The target is the bacterial endoribonuclease YoeB.

Target sequence: MAVLFPPRDDPARLIVLDEQVLADLTYWIRTEPRTAMRIVQLIEHASRDPLQGIGKPEPLKHRGADYWSRRITQEHRLVYLVRSDRVVFIQARYHY

Starting nanobody, numbered sequentially along the chain: EVQLVESGGGLVQAGGSLRLSCVASGITFSGTMIAWYRQPPGNERDWVATILLALQLQADSVKGRFTVSRDNAKNTLYLQMNSLEPEDTATYYCWDAQSEIWGQGTLVTVSS

Here is the predicted structure of the unmutated complex.
């Protein structure tokens, strides 16, 4: 698990990356690097505004309260949990 | 226009060290991913290491031996290679994800 602090002047929440997201990023870097860049863009946007923006953010009712997804591609989703002070990124590959 | 220039390759004995540099121009490092790849003789190009969201990411084959770092003021990505082995022999390239531009490569040869 990795915790990333936003820049000092940036109102963004802390970025927390679960081990699965680190593994998923490594997969994308090896296989489809453009997709890795897309995921980084989605992570940065979600840390600033978790509920709106690029990738068609939507709640994941079946996972529980405050779980959200954004579209990476037609087949892949970025899944994250929204907290008051952080966004926890859980998965960046496959459809949930 | 994006340009990437690698340097620092050469001939080194097994167990030795080298530091590679990738100097970028026409790009803002903080807005993209620049990564190290390598192509061993007769094999496909494969990912080695990058910095992404301030994290160092490395292929399993080089973990503990290679360290990636960058200097944003100089637009330079570094690869510190320690404990080199003959299987590390390859042409090393840097690649910018945003522009999809490759550098020309720098050859690393590790002798027994």
């Amino acid at each position: 698990m990795a915790v990333l602090f936003p820049p000092r002047d940036d109102p963004a929440r802390l970025i927390v990356l679960d081990e699965q997201v680190l593994a998923d990023l490594t997969y994308w870097i090896r296989t489809e690097p453009r997709t890795a860049m897309r995921i980084v863009q989605l992570i940065e946007h979600a840390s600033r505004d978790p509920l709106q923006g690029i990738g068609k953010p939507e709640p994941l009712k079946h996972r529980g309260a405050d779980y959200w997804s954004r579209r990476i591609t037609q087949e892949h989703r970025l899944v994250y949990l929204v907290r008051s002070d952080r966004v926890v990124f859980i998965q960046a590959r496959y459809h949930y | 226009e994006v340009q990437l220039v690698e340097s620092g390759g050469g001939l080194v004995q097994a167990g030795g060290s080298l530091r590679l540099s990738c100097v970028a121009s026409g790009i803002t490092f903080s807005g993209t991913m620049i990564a190290w790849y390598r192509q061993p003789p007769g094999n496909e190009r494969d990912w080695v290491a990058t910095i992404l969201l301030a994290l160092q990411l490395q292929a399993d084959s080089v973990k503990g031996r290679f360290t990636v770092s960058r200097d944003n003021a100089k637009n330079t990505l570094y690869l510190q290679m320690n404990s080199l082995e003959p299987e590390d022999t390859a042409t090393y390239y840097c690649w910018d994800a945003q522009s999809e531009i490759w550098g020309q490569g720098t050859l690393v040869t590790v002798s027994s």

All structures and binding outcomes here are computed predictions, not experimental measurements.

## Round 1

What follows from mutating the binder's Leu53 to Arg in CDR2 and Glu100 to Asp in CDR3?

Result: Predicted binding is reduced. Arg53 forms a salt bridge with target Glu44 and a hydrogen bond to the Phe5 backbone, but gives up leucine's packing against Leu4, Val40 and Ile43, and the binder shifts. Asp100 keeps the salt bridge to target Arg34 but loses its packing there. Either loss could be responsible.

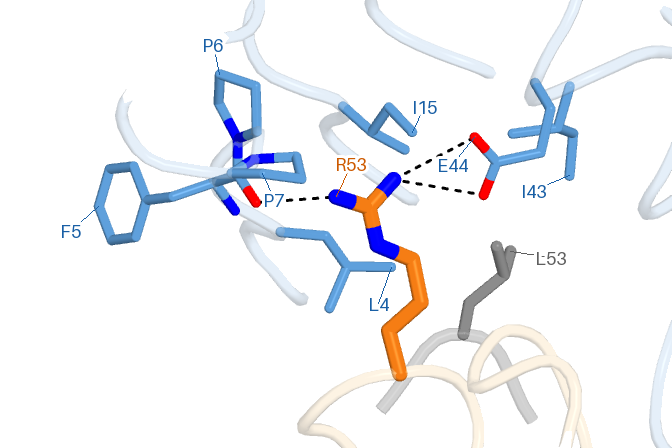
Leu53 to Arg near target Leu4, Phe5 and Glu44, with the old side chain gray, the new one orange and target residues blue. Dashes in these pictures mark polar contacts in a single prediction; the description keeps to bonds found in a majority of the models.

## Round 2

How does Ala97 to Asp, in CDR3, fare?

Result: It is predicted to be harmful. Both side chains touch target Met37, so the likely cost is placing a charge against a nonpolar neighbor.

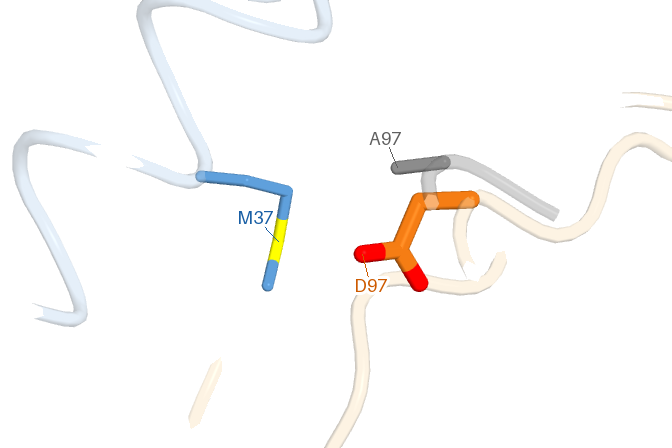
Ala97 to Asp beside target Met37.

## Round 3

What about Leu53 to Thr with Leu55 to Trp, both in CDR2?

Result: The variant is expected to be a far weaker binder. It replaces both leucines that lie against target Leu4, one with a small polar group and one with a bulky ring. No reliable binding arrangement emerges, leaving the cause uncertain.

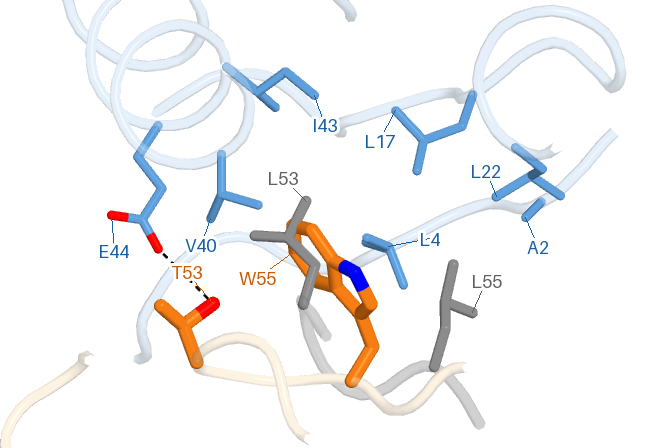
Leu53 to Thr and Leu55 to Trp near target Leu4, Leu17 and Val40.

## Round 4

What happens when Leu52 to Val, in CDR2, accompanies Leu53 to Arg and Glu100 to Asp?

Result: The trio comes out behind in the prediction. Arg53 and Asp100 form salt bridges with target Glu44 and Arg34, respectively, while the shorter Val52 only grazes Val40, against which leucine sat firmly. No single mutation can be blamed.

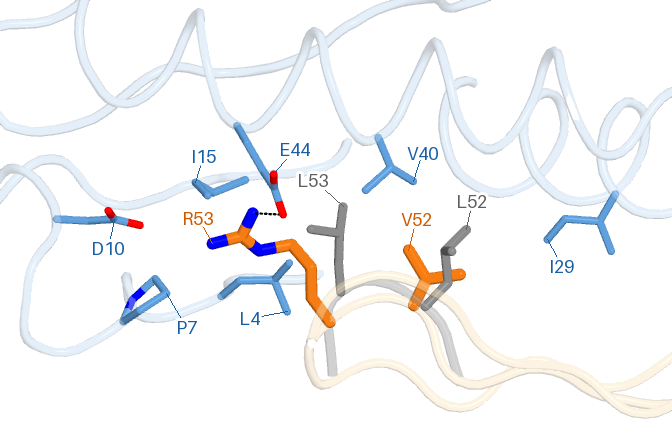
Leu53 to Arg and Leu52 to Val near target Leu4, Val40 and Glu44.

## Round 5

How do Leu55 to Val, Leu57 to Glu and Ala97 to Asp act together?

Result: They are predicted to destabilize the complex. The binder docks differently: Val55 leaves target Ala2 and Leu4 for a patch including Leu81 and Val88, Glu57 pairs with target Arg83, and Asp97 hydrogen-bonds to target Tyr96. The two new charges may suit the original nonpolar surface poorly.

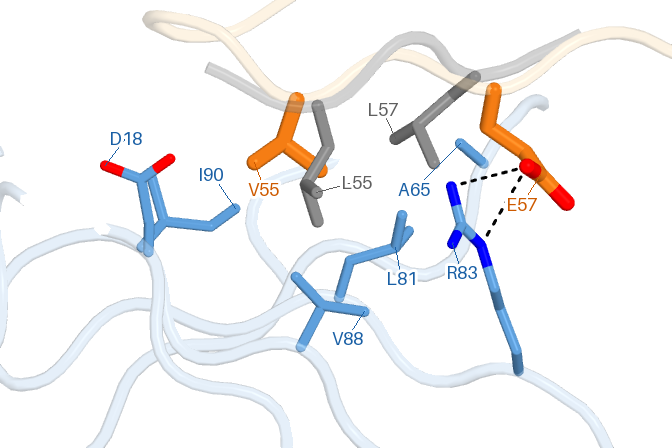
Leu55 to Val and Leu57 to Glu near target Leu81 and Arg83, with the old binder laid onto the new pose.

## Round 6

What does Leu53 to Asn do alone?

Result: A weaker binder is expected. Asn53 hydrogen-bonds to target Glu44 and the binder shifts. That bond apparently cannot replace leucine's hydrophobic contact with target Leu4, Val40 and Ile43.

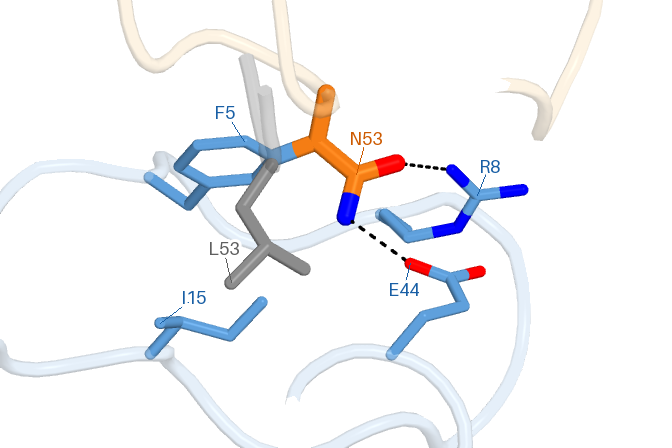
Leu53 to Asn near target Phe5 and Glu44, with the old binder laid onto the new pose.

## Round 7

What is the effect of Ala97 to Leu?

Result: Predicted binding is essentially unchanged. Leu97 reaches target Pro33 and Arg34 as well as Met37, and binder Leu57 settles against target Ile29. Meanwhile, binder Leu55 trades target Ala2 and Leu4 for Phe5, so gains and losses may cancel.

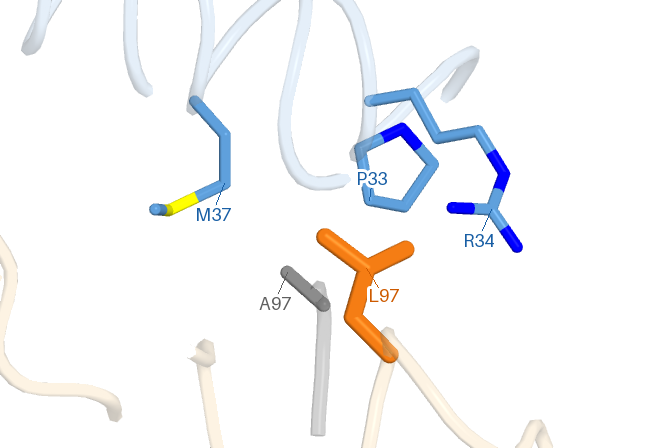
Ala97 to Leu beside target Pro33, Arg34 and Met37.

## Round 8

How does Leu52 to Gln compare with the incumbent, still the starting design?

Result: It comes out behind in the prediction. Gln52 still touches target Val40 and hydrogen-bonds to the Met37 backbone. The binder shifts, however, making some new contacts while Leu53, Leu55 and Ala97 lose target Ile43, Ala2 and Met37, respectively. Accommodating the amide may cost more than it returns.

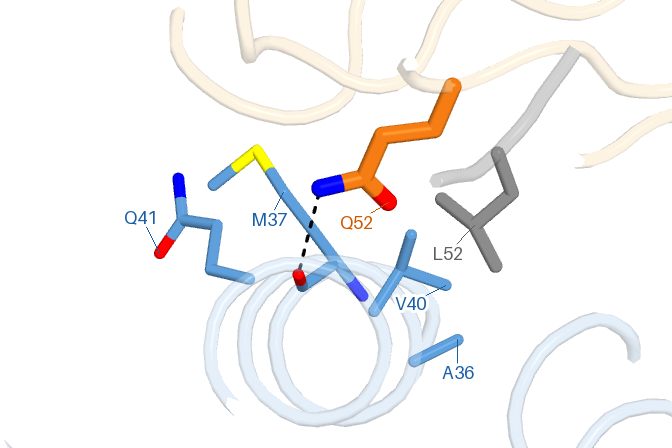
Leu52 to Gln near target Met37 and Val40, with the old binder laid onto the new pose.

## Round 9

What comes of Met33 to Gln in CDR1, Leu52 to Ile and Glu100 to Arg?

Result: Predicted binding is greatly reduced. Arg100 puts a positive charge beside target Arg34, turning a salt bridge into likely repulsion. Gln33 also loosens contact with target Met37, although Ile52 reaches target Ile29, Ala36 and Val40. The charge reversal is a plausible cause but is not isolated.

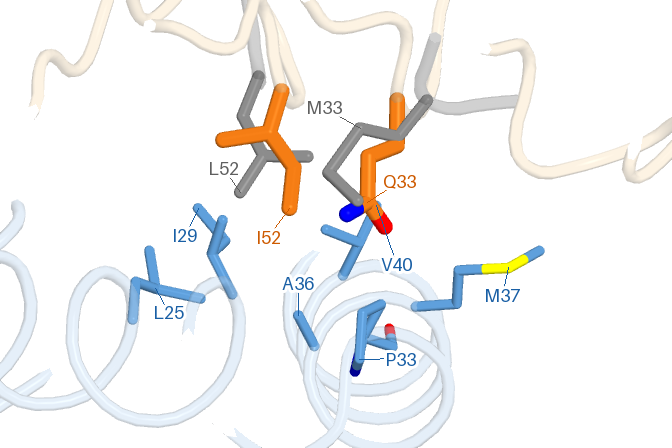
Leu52 to Ile and Met33 to Gln near target Ile29, Met37 and Val40.

## Round 10

How does Ala97 to Val fare?

Result: It is predicted to stabilize the complex and is carried forward in a new incumbent. Val97 covers target Pro33, Arg34 and Met37, where alanine met only Met37. Binder Val97 and Gln98 gain backbone hydrogen bonds to Arg34, and Leu57 closes on target Ile29. Unlike leucine in round 7, valine leaves binder Leu55's contacts intact, which may explain the difference.

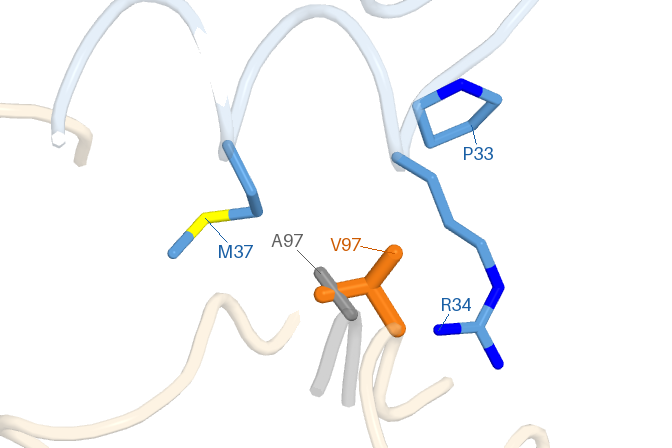
Ala97 to Val beside target Pro33, Arg34 and Met37.

## Round 11

What happens with Ile34 to Thr in CDR1, plus Leu53 to Arg and Leu57 to Phe in CDR2?

Result: Predicted binding is improved, and all three join the incumbent. The larger Phe57 spans target Leu25 and Ile29 along a helix. Arg53 exchanges contact with target Leu4 and Ile43 for a salt bridge to Glu44, while Thr34 has no lasting target contact. Since Arg53 also appears in two losing variants, the ring is a tempting explanation, but the credit cannot be divided.

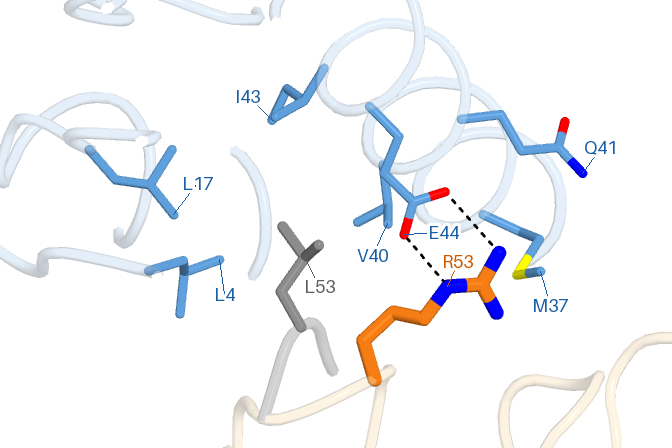
Leu53 to Arg near target Leu4, Val40 and Glu44.

## Round 12

What do Met33 to Leu and Leu52 to Val do together?

Result: The pair comes out ahead in the prediction, and both are kept. Leu33 only brushes target Pro33 and Ala36, where methionine packed. Val52 holds target Val40 but loses Ala36, and binder Arg53 leaves Val40. These sparser contacts do not explain the gain.

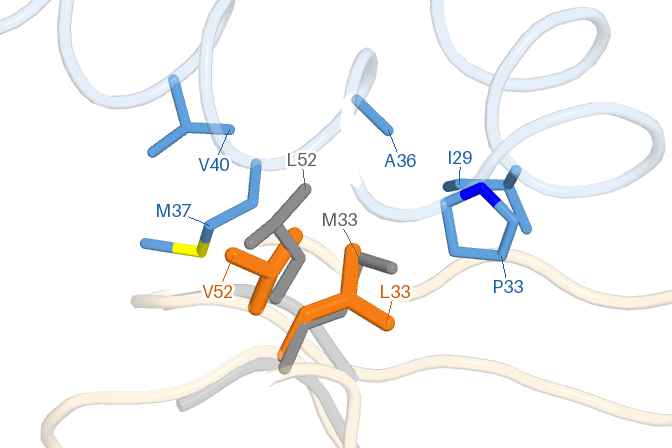
Met33 to Leu and Leu52 to Val near target Pro33, Ala36 and Val40.

## Round 13

How does the incumbent respond to Val97 to Ala with Glu100 to Asp?

Result: The pair is predicted to be very harmful. Ala97 has a backbone hydrogen bond to target Arg34 but lacks valine's packing on Pro33, Arg34 and Met37. The shorter Asp100 scarcely reaches Arg34. Loosening both CDR3 contacts at once probably outweighs the new packing by binder Leu33 and Gln98.

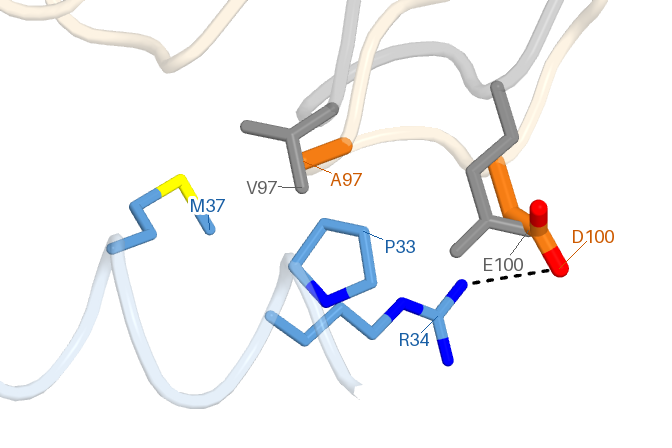
Val97 to Ala and Glu100 to Asp beside target Pro33, Arg34 and Met37.

## Round 14

What about Gly31 to Lys in CDR1, Val97 to Leu and Glu100 to Asp?

Result: The set is predicted to be harmless but no improvement, so the incumbent stays. Leu97 covers the same target residues as valine, and Lys31, like glycine, only skims target Met37. Asp100 loses the salt bridge to target Arg34, suggesting that this loss can be tolerated when position 97 stays well packed.

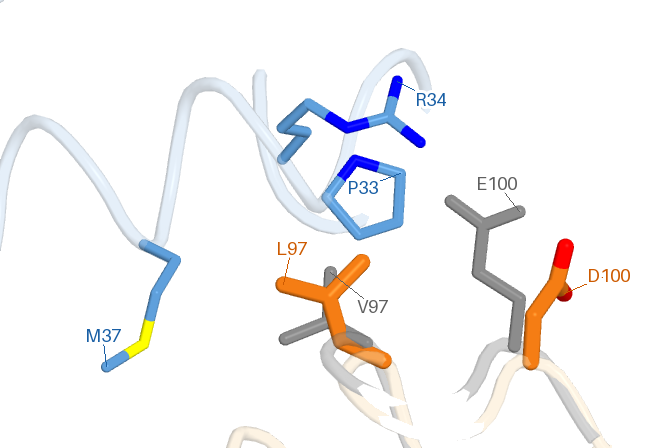
Val97 to Leu and Glu100 to Asp beside target Pro33, Arg34 and Met37.

## Round 15

What follows from Ala59 to Pro in CDR2 with Glu100 to Leu?

Result: A much weaker binder is expected, and it cannot be placed reliably on the target. Leucine cannot form a salt bridge with target Arg34. Ala59 has no persistent target contact, but proline there could strain the binder's backbone. Either mutation might be responsible.

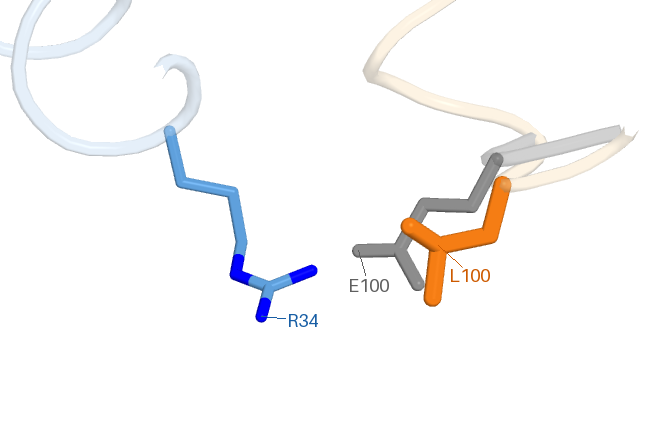
Glu100 to Leu beside target Arg34, with the variant laid onto the earlier design's pose.

## Round 16

How do Phe29 to Leu and Gly31 to Lys, both in CDR1, fare?

Result: Predicted binding is about unchanged, and neither is kept. Binder position 29 makes no steady contact either way, and position 31 still only grazes target Met37, so both seem peripheral.

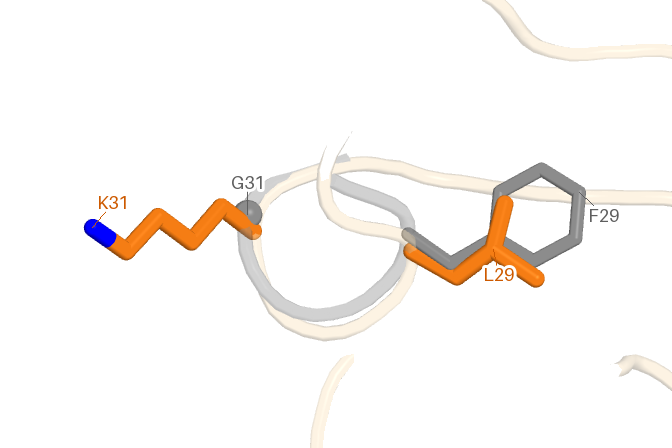
Gly31 to Lys and Phe29 to Leu, with no target residue close enough to draw.

## Round 17

What does Phe57 to Arg do alone?

Result: It is predicted to destabilize the complex severely. The ring that lies across target Leu25, Thr26 and Ile29 is gone, and no dependable binding arrangement is found. A charged side chain probably suits this largely nonpolar helix face poorly.

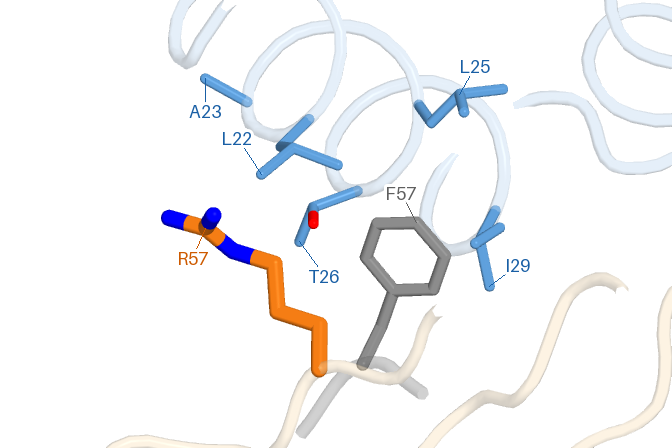
Phe57 to Arg near target Leu25, Thr26 and Ile29.

## The final design

The best design is the incumbent from round 12, which is expected to be a far stronger binder than the start and has a confidently modelled interface. It carries Met33 to Leu, Ile34 to Thr, Leu52 to Val, Leu53 to Arg, Leu57 to Phe and Ala97 to Val.

Final sequence: EVQLVESGGGLVQAGGSLRLSCVASGITFSGTLTAWYRQPPGNERDWVATIVRALQFQADSVKGRFTVSRDNAKNTLYLQMNSLEPEDTATYYCWDVQSEIWGQGTLVTVSS

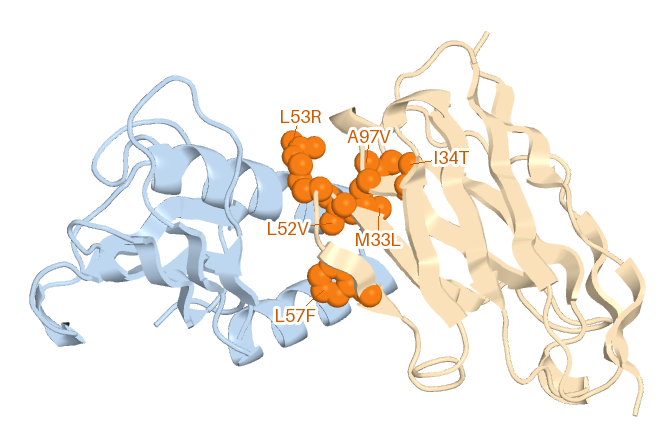
The final complex, with the target pale blue, the binder pale orange and side chains that differ from the start as orange spheres.

## What YoeB wants from a binder

The predictions favor nonpolar coverage of the target's helical surface. Binder Phe57 and the framework residue Trp47 lie over target Thr26 and Ile29, with Thr50 also touching Ile29. Binder Val52 meets target Val40, Trp95 meets Pro33, and Leu55 reaches the target's strand residues Leu4 and Leu17. At binder position 97, a branched hydrophobic side chain covers target Pro33, Arg34 and Met37, and valine has the clearest support.

Complementary charges complete the modelled interface: binder Arg53 pairs with target Glu44, and Glu100 with Arg34. Their value depends on context, since Arg53 comes out ahead in only one combination and the Glu100 bridge is lost in one variant without net cost.

The predictions disfavor Asp97, Arg57, Gln52 and Asn53, each of which puts a charged or polar group where the binder made nonpolar contact. Arg or Leu at 100, Thr53 with Trp55, and shortening 97 and 100 together also look best avoided, though that evidence comes only from combined mutations.